Designing a nanobody against a loop surface of ABHD11

A surface made of loops poses a mixed chemical problem: nonpolar and aromatic side chains lie among charged groups and exposed backbone, and a binder must cover the former without stranding the latter away from water. The target here is such a surface on the sn-1-specific diacylglycerol lipase ABHD11 of Trichonephila inaurata madagascariensis, possibly one domain of the protein. All structures and outcomes below are computed, and none rests on a binding measurement.

Target sequence: MIILWIANISFSQLFFAPMKLAYKVFEPVNGSNTRLSPLIFLHGIALSKEYWGNIPQIIANNTGRKAYVPDTRNHGESFWSEEFNDQLLMEDLFCFMDDIKAPKAVLIGHSMGGFIACKATLTAVRNS

Starting nanobody: EVQLVESGGGLVQAGGSLRLSCAASGRTSSLYKMGWFRQAPGKERTFVARIEWSDGSTYYADSVKGRFTISRDNAKNTVYLQMNSLKPEDTAIYYCAALIPISRYGLPLYWGQGTQVTVSS

Folding the sequences together gives this model.
């Protein structure tokens, strides 16, 4: 099942032991509109940033938004950790947003990635 | 559950070779990745090599590229580390590691007990 979650969230930084995520960036061919929040694509379990193929480029082109496609912890080219749960996956996302200097983002998630997007959105709303 | 058993460690002179093995047993039908890490005395555990279970792609730490080769036997859920041109700096406990999903939302990291590799000059 594919769960597509699109949310424009804003969140303060978290001070956990954040994991630096490997990622790929897709720039719109006609340039990024810097007034728009970036897109962040979140893959499902046992997948990686490569899951999305050319979809992030297509959506970046059509929206004028820069697209970021990270590997979550234990996936793709990101580091391995014994600690793996939904809270940590969300915290990694918030730290990633800080790293790319994106106080707001449109989240697009598949399966596990959709769950991360939902949890992050609900947490940002609750804390605001 | 999942168990990882390493073998093949020992004492070897500099310039020599060793081959480590790690067999995964238990719930292994959905193996995602396997790899090797090492821990030298007084140091943190560091990445050595990994292999992607789906397509066999391999990745190495810079310090071992060209000298170490990771390989697998899919049917036996076993990974190997061929270590050539060994240096005293390679002396460490070598740990096998595996990522095996338990659910749509769980991807635990499993460790072996480790095998000692000692490279004498």
């Amino acid at each position: 099942m594919i769960i597509l979650w699109i949310a424009n969230i804003s969140f303060s930084q978290l001070f956990f032991a954040p994991m630096k995520l490997a990622y790929k960036v897709f720039e719109p061919v006609n340039g990024s509109n810097t007034r728009l929040s970036p897109l962040i694509f979140l893959h499902g379990i046992a997948l990686s940033k490569e899951y999305w193929g050319n979809i992030p480029q297509i959506i970046a082109n059509n929206t004028g938004r820069k697209a970021y496609v990270p590997d979550t912890r234990n996936h793709g080219e990101s580091f391995w950790s014994e600690e793996f749960n939904d809270q940590l996956l969300m915290e990694d996302l918030f730290c990633f947003m800080d790293d790319i200097k994106a106080p707001k983002a449109v989240l697009i998630g598949h399966s596990m990635g959709g769950f991360i997007a939902c949890k992050a959105t609900l947490t940002a709303v609750r804390n605001s | 559950e999942v168990q990882l058993v390493e073998s093949g460690g020992g004492l070897v002179q500099a310039g020599g070779s060793l081959r480590l093995s790690c067999a995964a047993s238990g719930r292994t039908s959905s193996l995602y990745k396997m790899g090797w890490f090492r821990q030298a005395p007084g140091k943190e555990r560091t990445f050595v090599a990994r292999i992607e279970w789906s397509d066999g792609s391999t990745y190495y730490a810079d310090s071992v590229k060209g000298r170490f080769t990771i390989s697998r036997d899919n049917a036996k859920n076993t990974v190997y580390l061929q270590m050539n041109s060994l240096k005293p700096e390679d002396t460490a406990i070598y740990y096998c590691a595996a990522l095996i999903p338990i659910s749509r939302y769980g991807l635990p990291l499993y460790w072996g007990q480790g095998t000692q590799v000692t490279v004498s000059s």

Numbering runs sequentially along each chain and follows no antibody scheme. At the start, the binder's F37, R50, A97, L99 and L109 gather around target W80, while its Y32 and L107 lie against target H75. Each variant is made from the best design so far, the incumbent, and compared with it. Substitutions always refer to the binder.

What does K33M do in CDR1, where the lysine lies against target W80 and hydrogen-bonds to the backbone of target G76? The variant is expected to be a much stronger binder and becomes the incumbent. M33 rests on both residues, binder R50 now bonds to the G76 backbone, and binder R50 and Y59 reach target E77. Methionine probably covers the tryptophan without the cost of partly burying a charge.

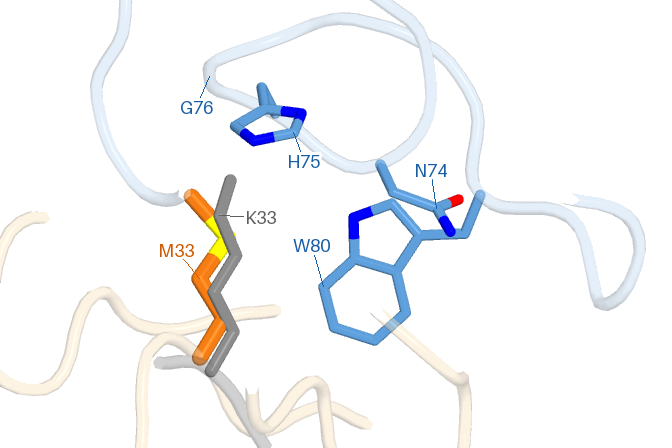
K33M near target N74, H75, G76 and W80, with the old side chain gray, the new one orange and target residues blue. The close-ups each come from a single predicted structure, whose polar contacts are dashed; only those that persist from model to model count as bonds in the text.

How does P101L fare in CDR3, where the proline only grazes target I45 and A46? It comes out behind in the prediction and is dropped. Leucine makes fuller contact with both, but binder Y105 loses target M112, so the local gain may be paid for elsewhere in the loop.

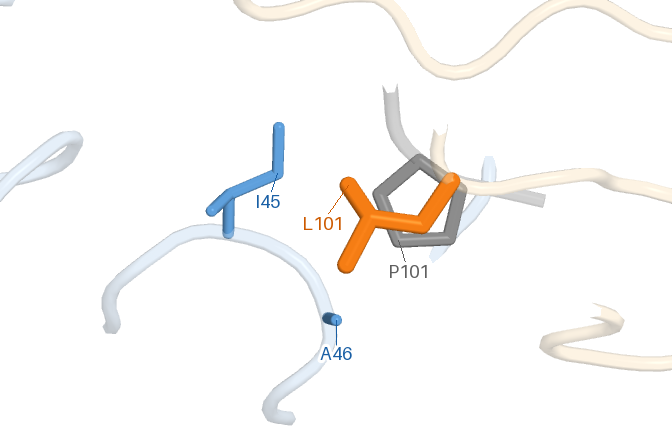
P101L beside target I45 and A46.

What follows from R104E, which reverses the charge of a CDR3 residue lightly touching target I45, S111 and M112? The modelled interface deteriorates sharply. E104 has no lasting target contact, the binder shifts position, and its W111 no longer rests against target E82. The arginine may have helped to orient this design, though its light contacts hardly explain so large an effect.

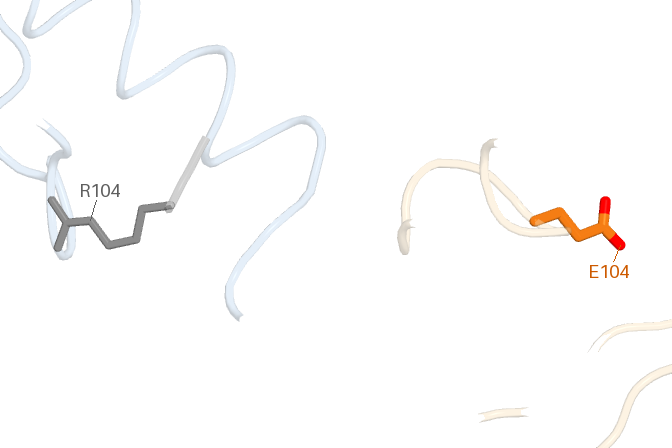
R104E, with the earlier binder superimposed on the variant.

What is the effect of L107Y, given that this CDR3 leucine nestles among target I45, N74, H75 and F84 and bonds to N74 through its backbone? The substitution is predicted to be strongly deleterious. No reliable binding arrangement emerges, so new contacts cannot be read. A rigid ring with a polar tip may fit poorly in a space that suits leucine.

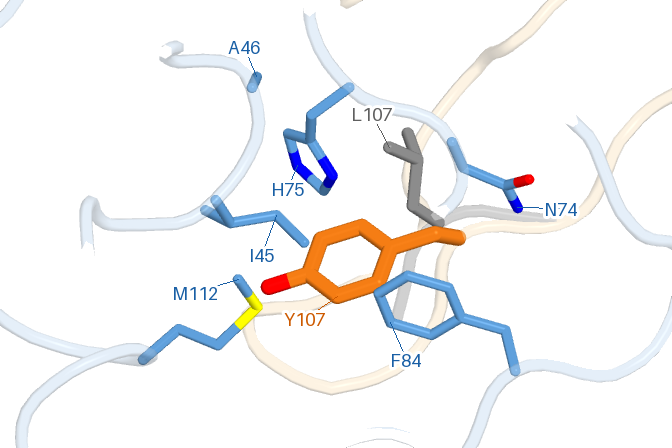
L107Y superimposed near target I45, A46, N74, H75, F84 and M112.

Does D55S matter, when the CDR2 aspartate has no consistent contact with the target? The variant comes out ahead in the prediction and is the new incumbent. Serine makes no such contact either, and binder Y59 loses target E77, so the contacts do not explain the gain. Removing a negative charge might help at a site containing glutamates.

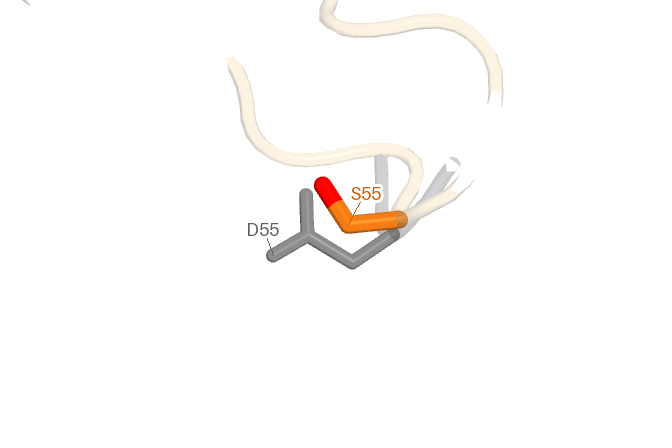
The D55S substitution in the binder.

What happens with M33K, which restores the original lysine where methionine now rests on target G76 and W80? This variant is expected to be a much weaker binder, and methionine stays. Lysine recovers its hydrogen bond to the G76 backbone and still touches W80. That bond apparently does not repay the cost of placing a charge here.

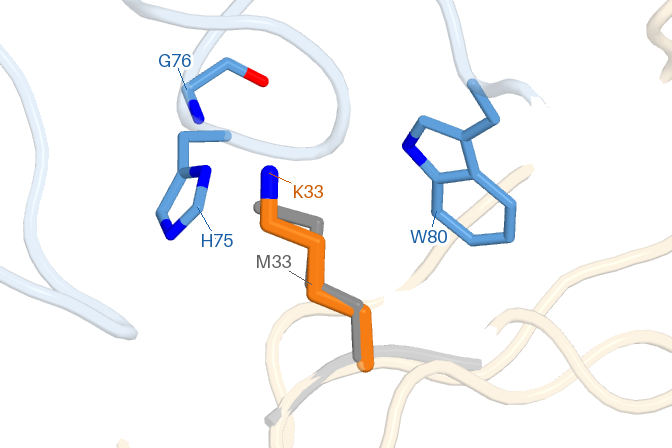
M33K near target H75, G76 and W80.

How does E52I+P101L+R104E+G106K compare? In the incumbent, E52 of CDR2 has no regular target contact, P101 brushes target I45 and A46, R104 brushes target I45, S111 and M112, and G106 brushes target I45 and F84. The modelled interface improves, and all four substitutions are carried forward.

I52 remains out of contact, L101 sits against target I45 and A46, E104 grazes target M1 and I45, and K106 grazes target I45. Binder M33 trades target G76 for H75, binder Y59 regains target E77, and binder Y105 loses target M112 and F115. No single substitution can take the credit. P101L and R104E each fell behind alone on an earlier incumbent, so their effects seem to depend on the surrounding sequence.

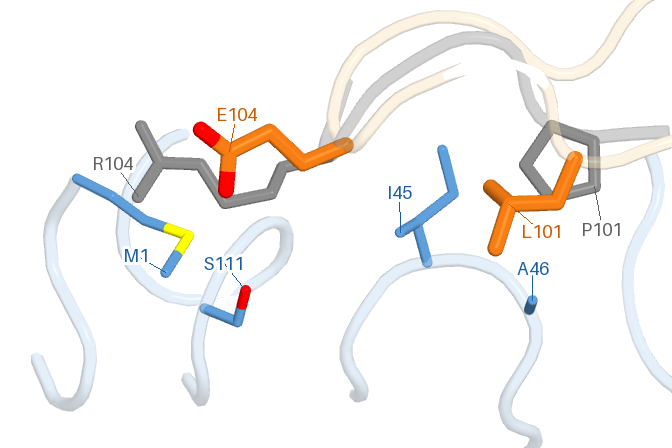
P101L and R104E, with target M1, I45, A46 and S111.

What does L107K do where the leucine now lies against target N74, H75 and F84? It comes out far behind in the prediction, with no dependable placement of the binder. Lysine probably brings a charge into a sheltered spot. Taken with the tyrosine result, this suggests a need for a nonpolar side chain of moderate size.

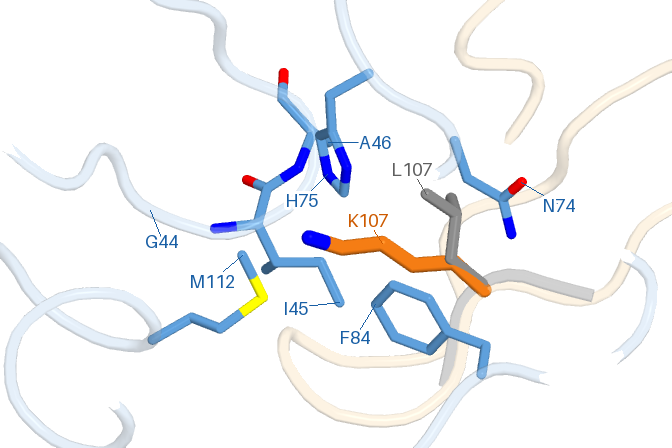
L107K superimposed near target residues including I45, N74, H75 and F84.

What comes of M33N, replacing the methionine that touches target H75 and W80 with a shorter, neutral amide? The substitution is predicted to be highly deleterious. N33 keeps W80 but loses H75, and binder Y105 regains target F115 without rescuing the design. Lacking a charge is apparently not enough: this position seems to favor a side chain both long and nonpolar.

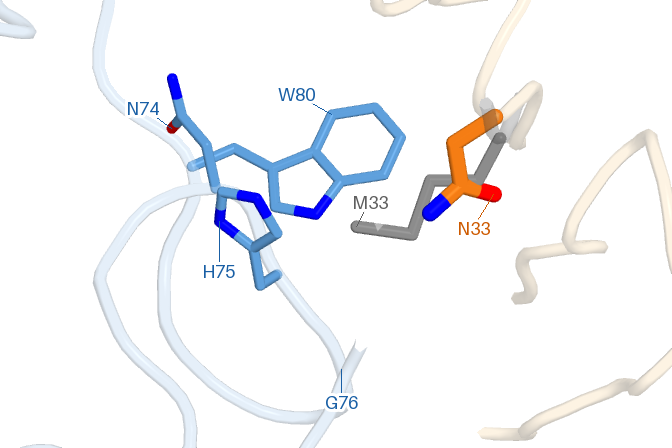
M33N near target N74, H75, G76 and W80.

How does E104S perform, given that the glutamate only skims target M1 and I45? It is predicted to be neutral, and the incumbent stands. Serine keeps a faint contact with I45, which suggests that the negative charge contributes little in this design.

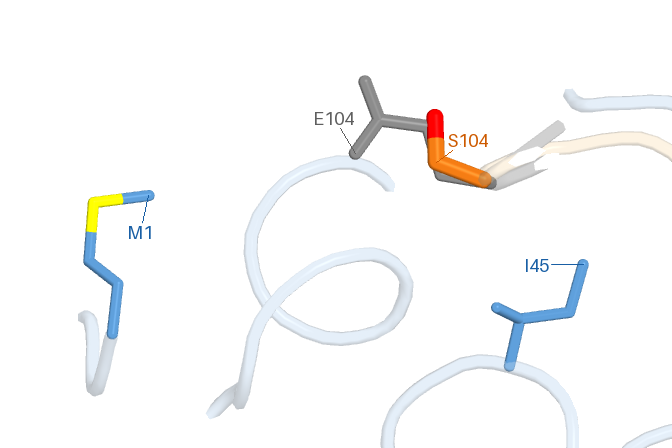
E104S beside target M1 and I45.

What is the result of S103Y, which puts a large ring in place of a CDR3 serine just brushing target I45? The modelled interface is about as good as before, so serine is retained. Tyrosine finds no stable target contact and probably points toward solvent.

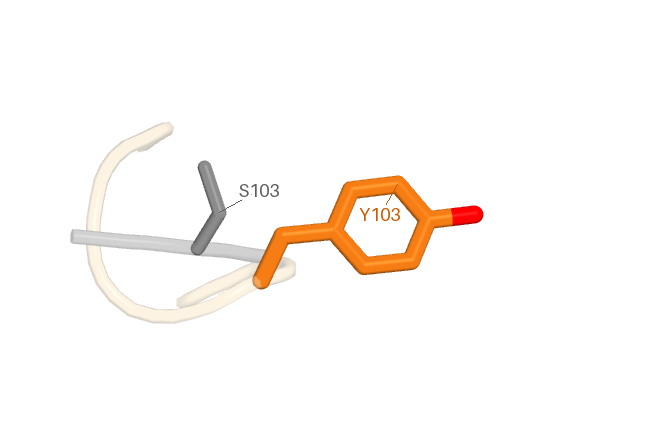
The S103Y substitution in the binder.

What about Y32Q, where the CDR1 tyrosine lies against target A46 and H75 and hydrogen-bonds to the backbone of target L47 and G76? The variant is expected to be a far weaker binder. Q32 keeps only the A46 contact. Glutamine can form hydrogen bonds, but it probably lacks the reach and flat surface to replace tyrosine here.

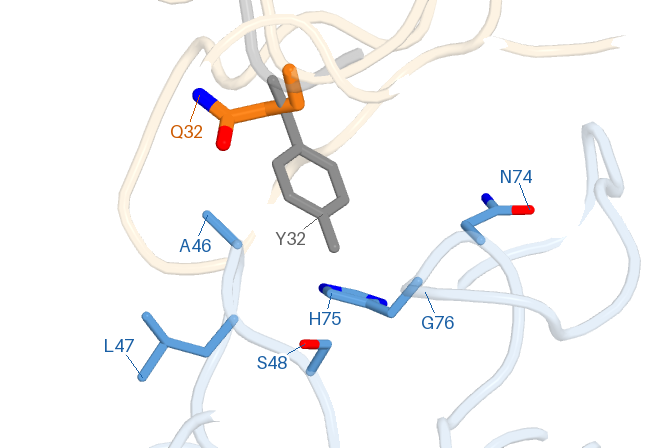
Y32Q among target A46, L47, S48, N74, H75 and G76.

How does Y32I+G35R+L101I+Y105F turn out? Y32 holds the contacts just described, G35 of CDR1 grazes target W80, L101 rests on target I45 and A46, and Y105 skims target I45 and F84. The combination comes out far behind in the prediction, and the binder cannot be placed with confidence. Isoleucine cannot make the tyrosine's side-chain hydrogen bonds, and arginine may crowd W80, but the individual effects cannot be separated.

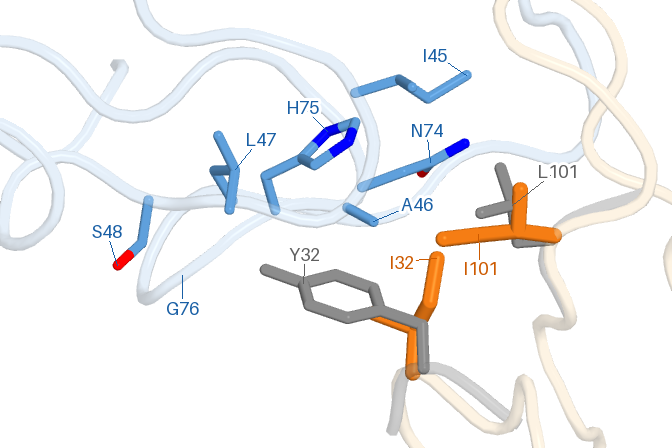
Y32I and L101I near target residues including I45, A46, L47, H75 and G76.

What does A98L do at the base of CDR3, where the alanine has only marginal contact with target W80? The modelled interface deteriorates greatly. Leucine touches W80 just as lightly, so the contacts offer no explanation. Its bulk may disturb the binder's own packing beneath the loops.

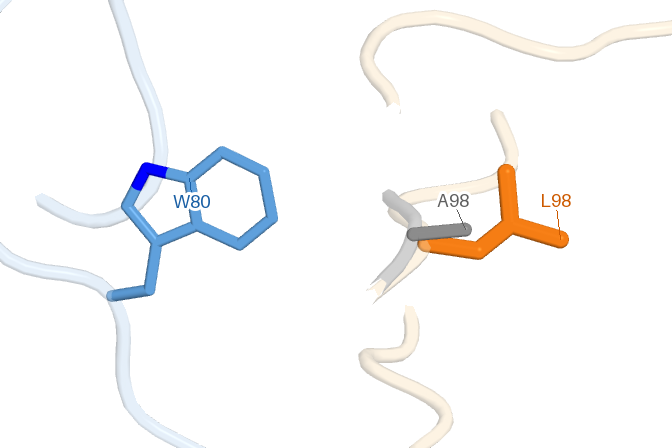
A98L near target W80.

How does Y32H fare, setting a smaller aromatic ring where tyrosine contacts target A46 and H75 and bonds to the backbone of target L47 and G76? It is predicted to be strongly deleterious. Like glutamine, histidine retains only A46. A ring alone seems insufficient, probably because tyrosine's length is needed to bring a hydroxyl to the target backbone.

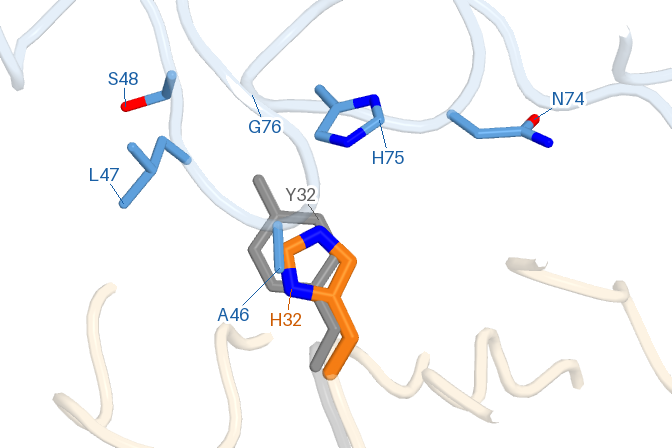
Y32H among target A46, L47, S48, N74, H75 and G76.

What is the outcome of M33K+L101I+E104R+L109V? M33 touches target H75 and W80, L101 touches target I45 and A46, E104 grazes target M1 and I45, and L109 in CDR3 spans target W80, S81 and E82. The variant is expected to be a much weaker binder, and no trustworthy arrangement is found. M33K is a plausible contributor, having been costly alone, but this variant says little about the other substitutions individually.

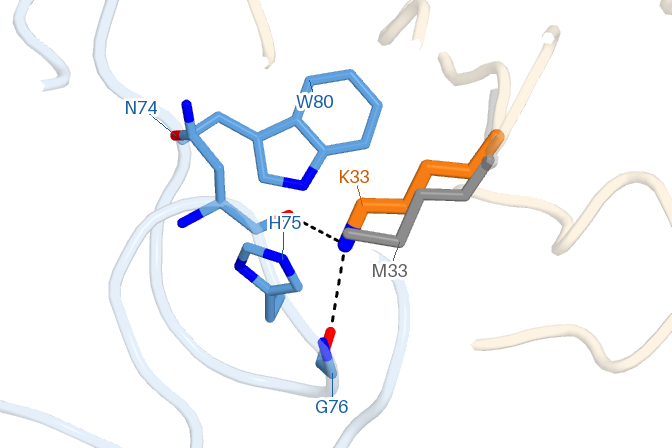
M33K near target N74, H75, G76 and W80.

What does E104P bring, putting a backbone-restricting residue where glutamate lightly touches target M1 and I45? It comes out level in the prediction, and glutamate stays. Proline just brushes I45. Together with the serine result, this suggests that the position is tolerant in the present loop.

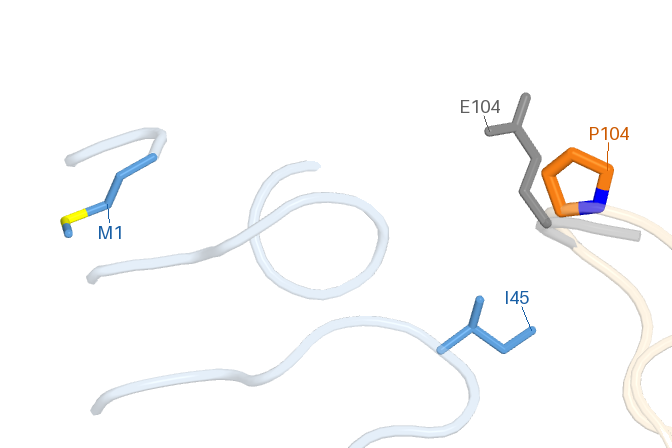
E104P beside target M1 and I45.

What follows from M34D in CDR1, where the methionine scarcely contacts target W80? The modelled interface deteriorates severely. Aspartate has the same faint contact, which leaves the loss unexplained at the interface. This position usually points into a nanobody's core, where a charge could unsettle the support for binder Y32 and M33.

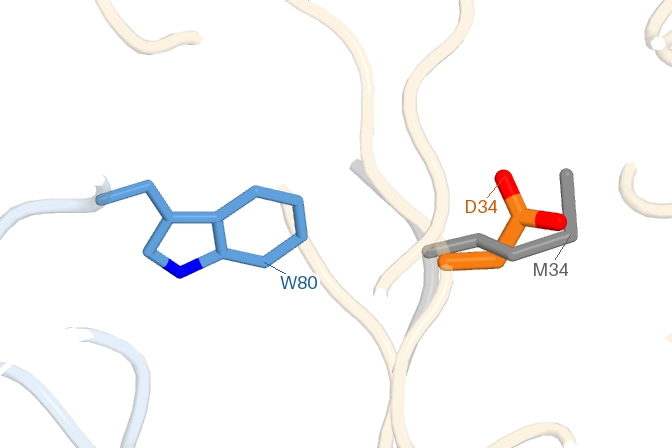
M34D near target W80.

The best design overall is K33M+E52I+D55S+P101L+R104E+G106K. It is expected to be a much stronger binder than the starting nanobody, and its interface is predicted with confidence.

Final sequence: EVQLVESGGGLVQAGGSLRLSCAASGRTSSLYMMGWFRQAPGKERTFVARIIWSSGSTYYADSVKGRFTISRDNAKNTVYLQMNSLKPEDTAIYYCAALILISEYKLPLYWGQGTQVTVSS

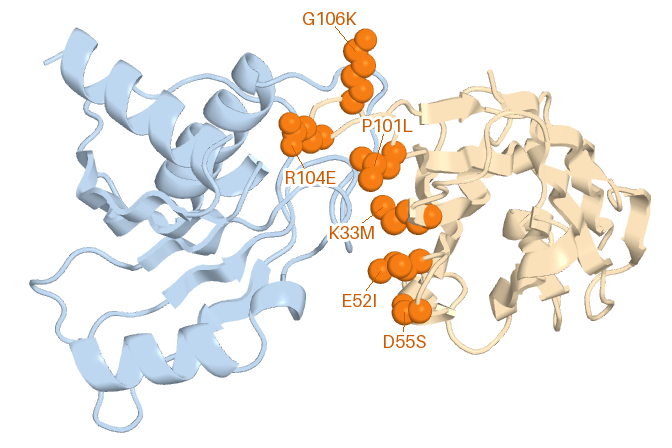
The final complex, with the target pale blue, the binder pale orange and side chains that differ from the start as orange spheres.

The predictions favor a binder that surrounds target W80 with largely nonpolar surface, supplied here by M33, F37, A97, L99, L109 and R50. Among the residues tried, they prefer methionine at binder position 33, tyrosine at 32 to reach the backbone of target L47 and G76, and leucine at 107 against target N74, H75 and F84. Binder R50 bonds to the target G76 backbone, Y59 meets target E77 and W111 bonds to target E82, though these positions were never varied. Binder L101 covers target I45 and A46, but was favored only in combination.

Serine is preferred to aspartate at binder position 55, and the final loop has some freedom at 103 and 104. The predictions argue against lysine or asparagine at 33, glutamine or histidine at 32, and tyrosine or lysine at 107. They also disfavor aspartate at 34 and leucine at 98, positions that hardly touch the target but probably support the residues that do.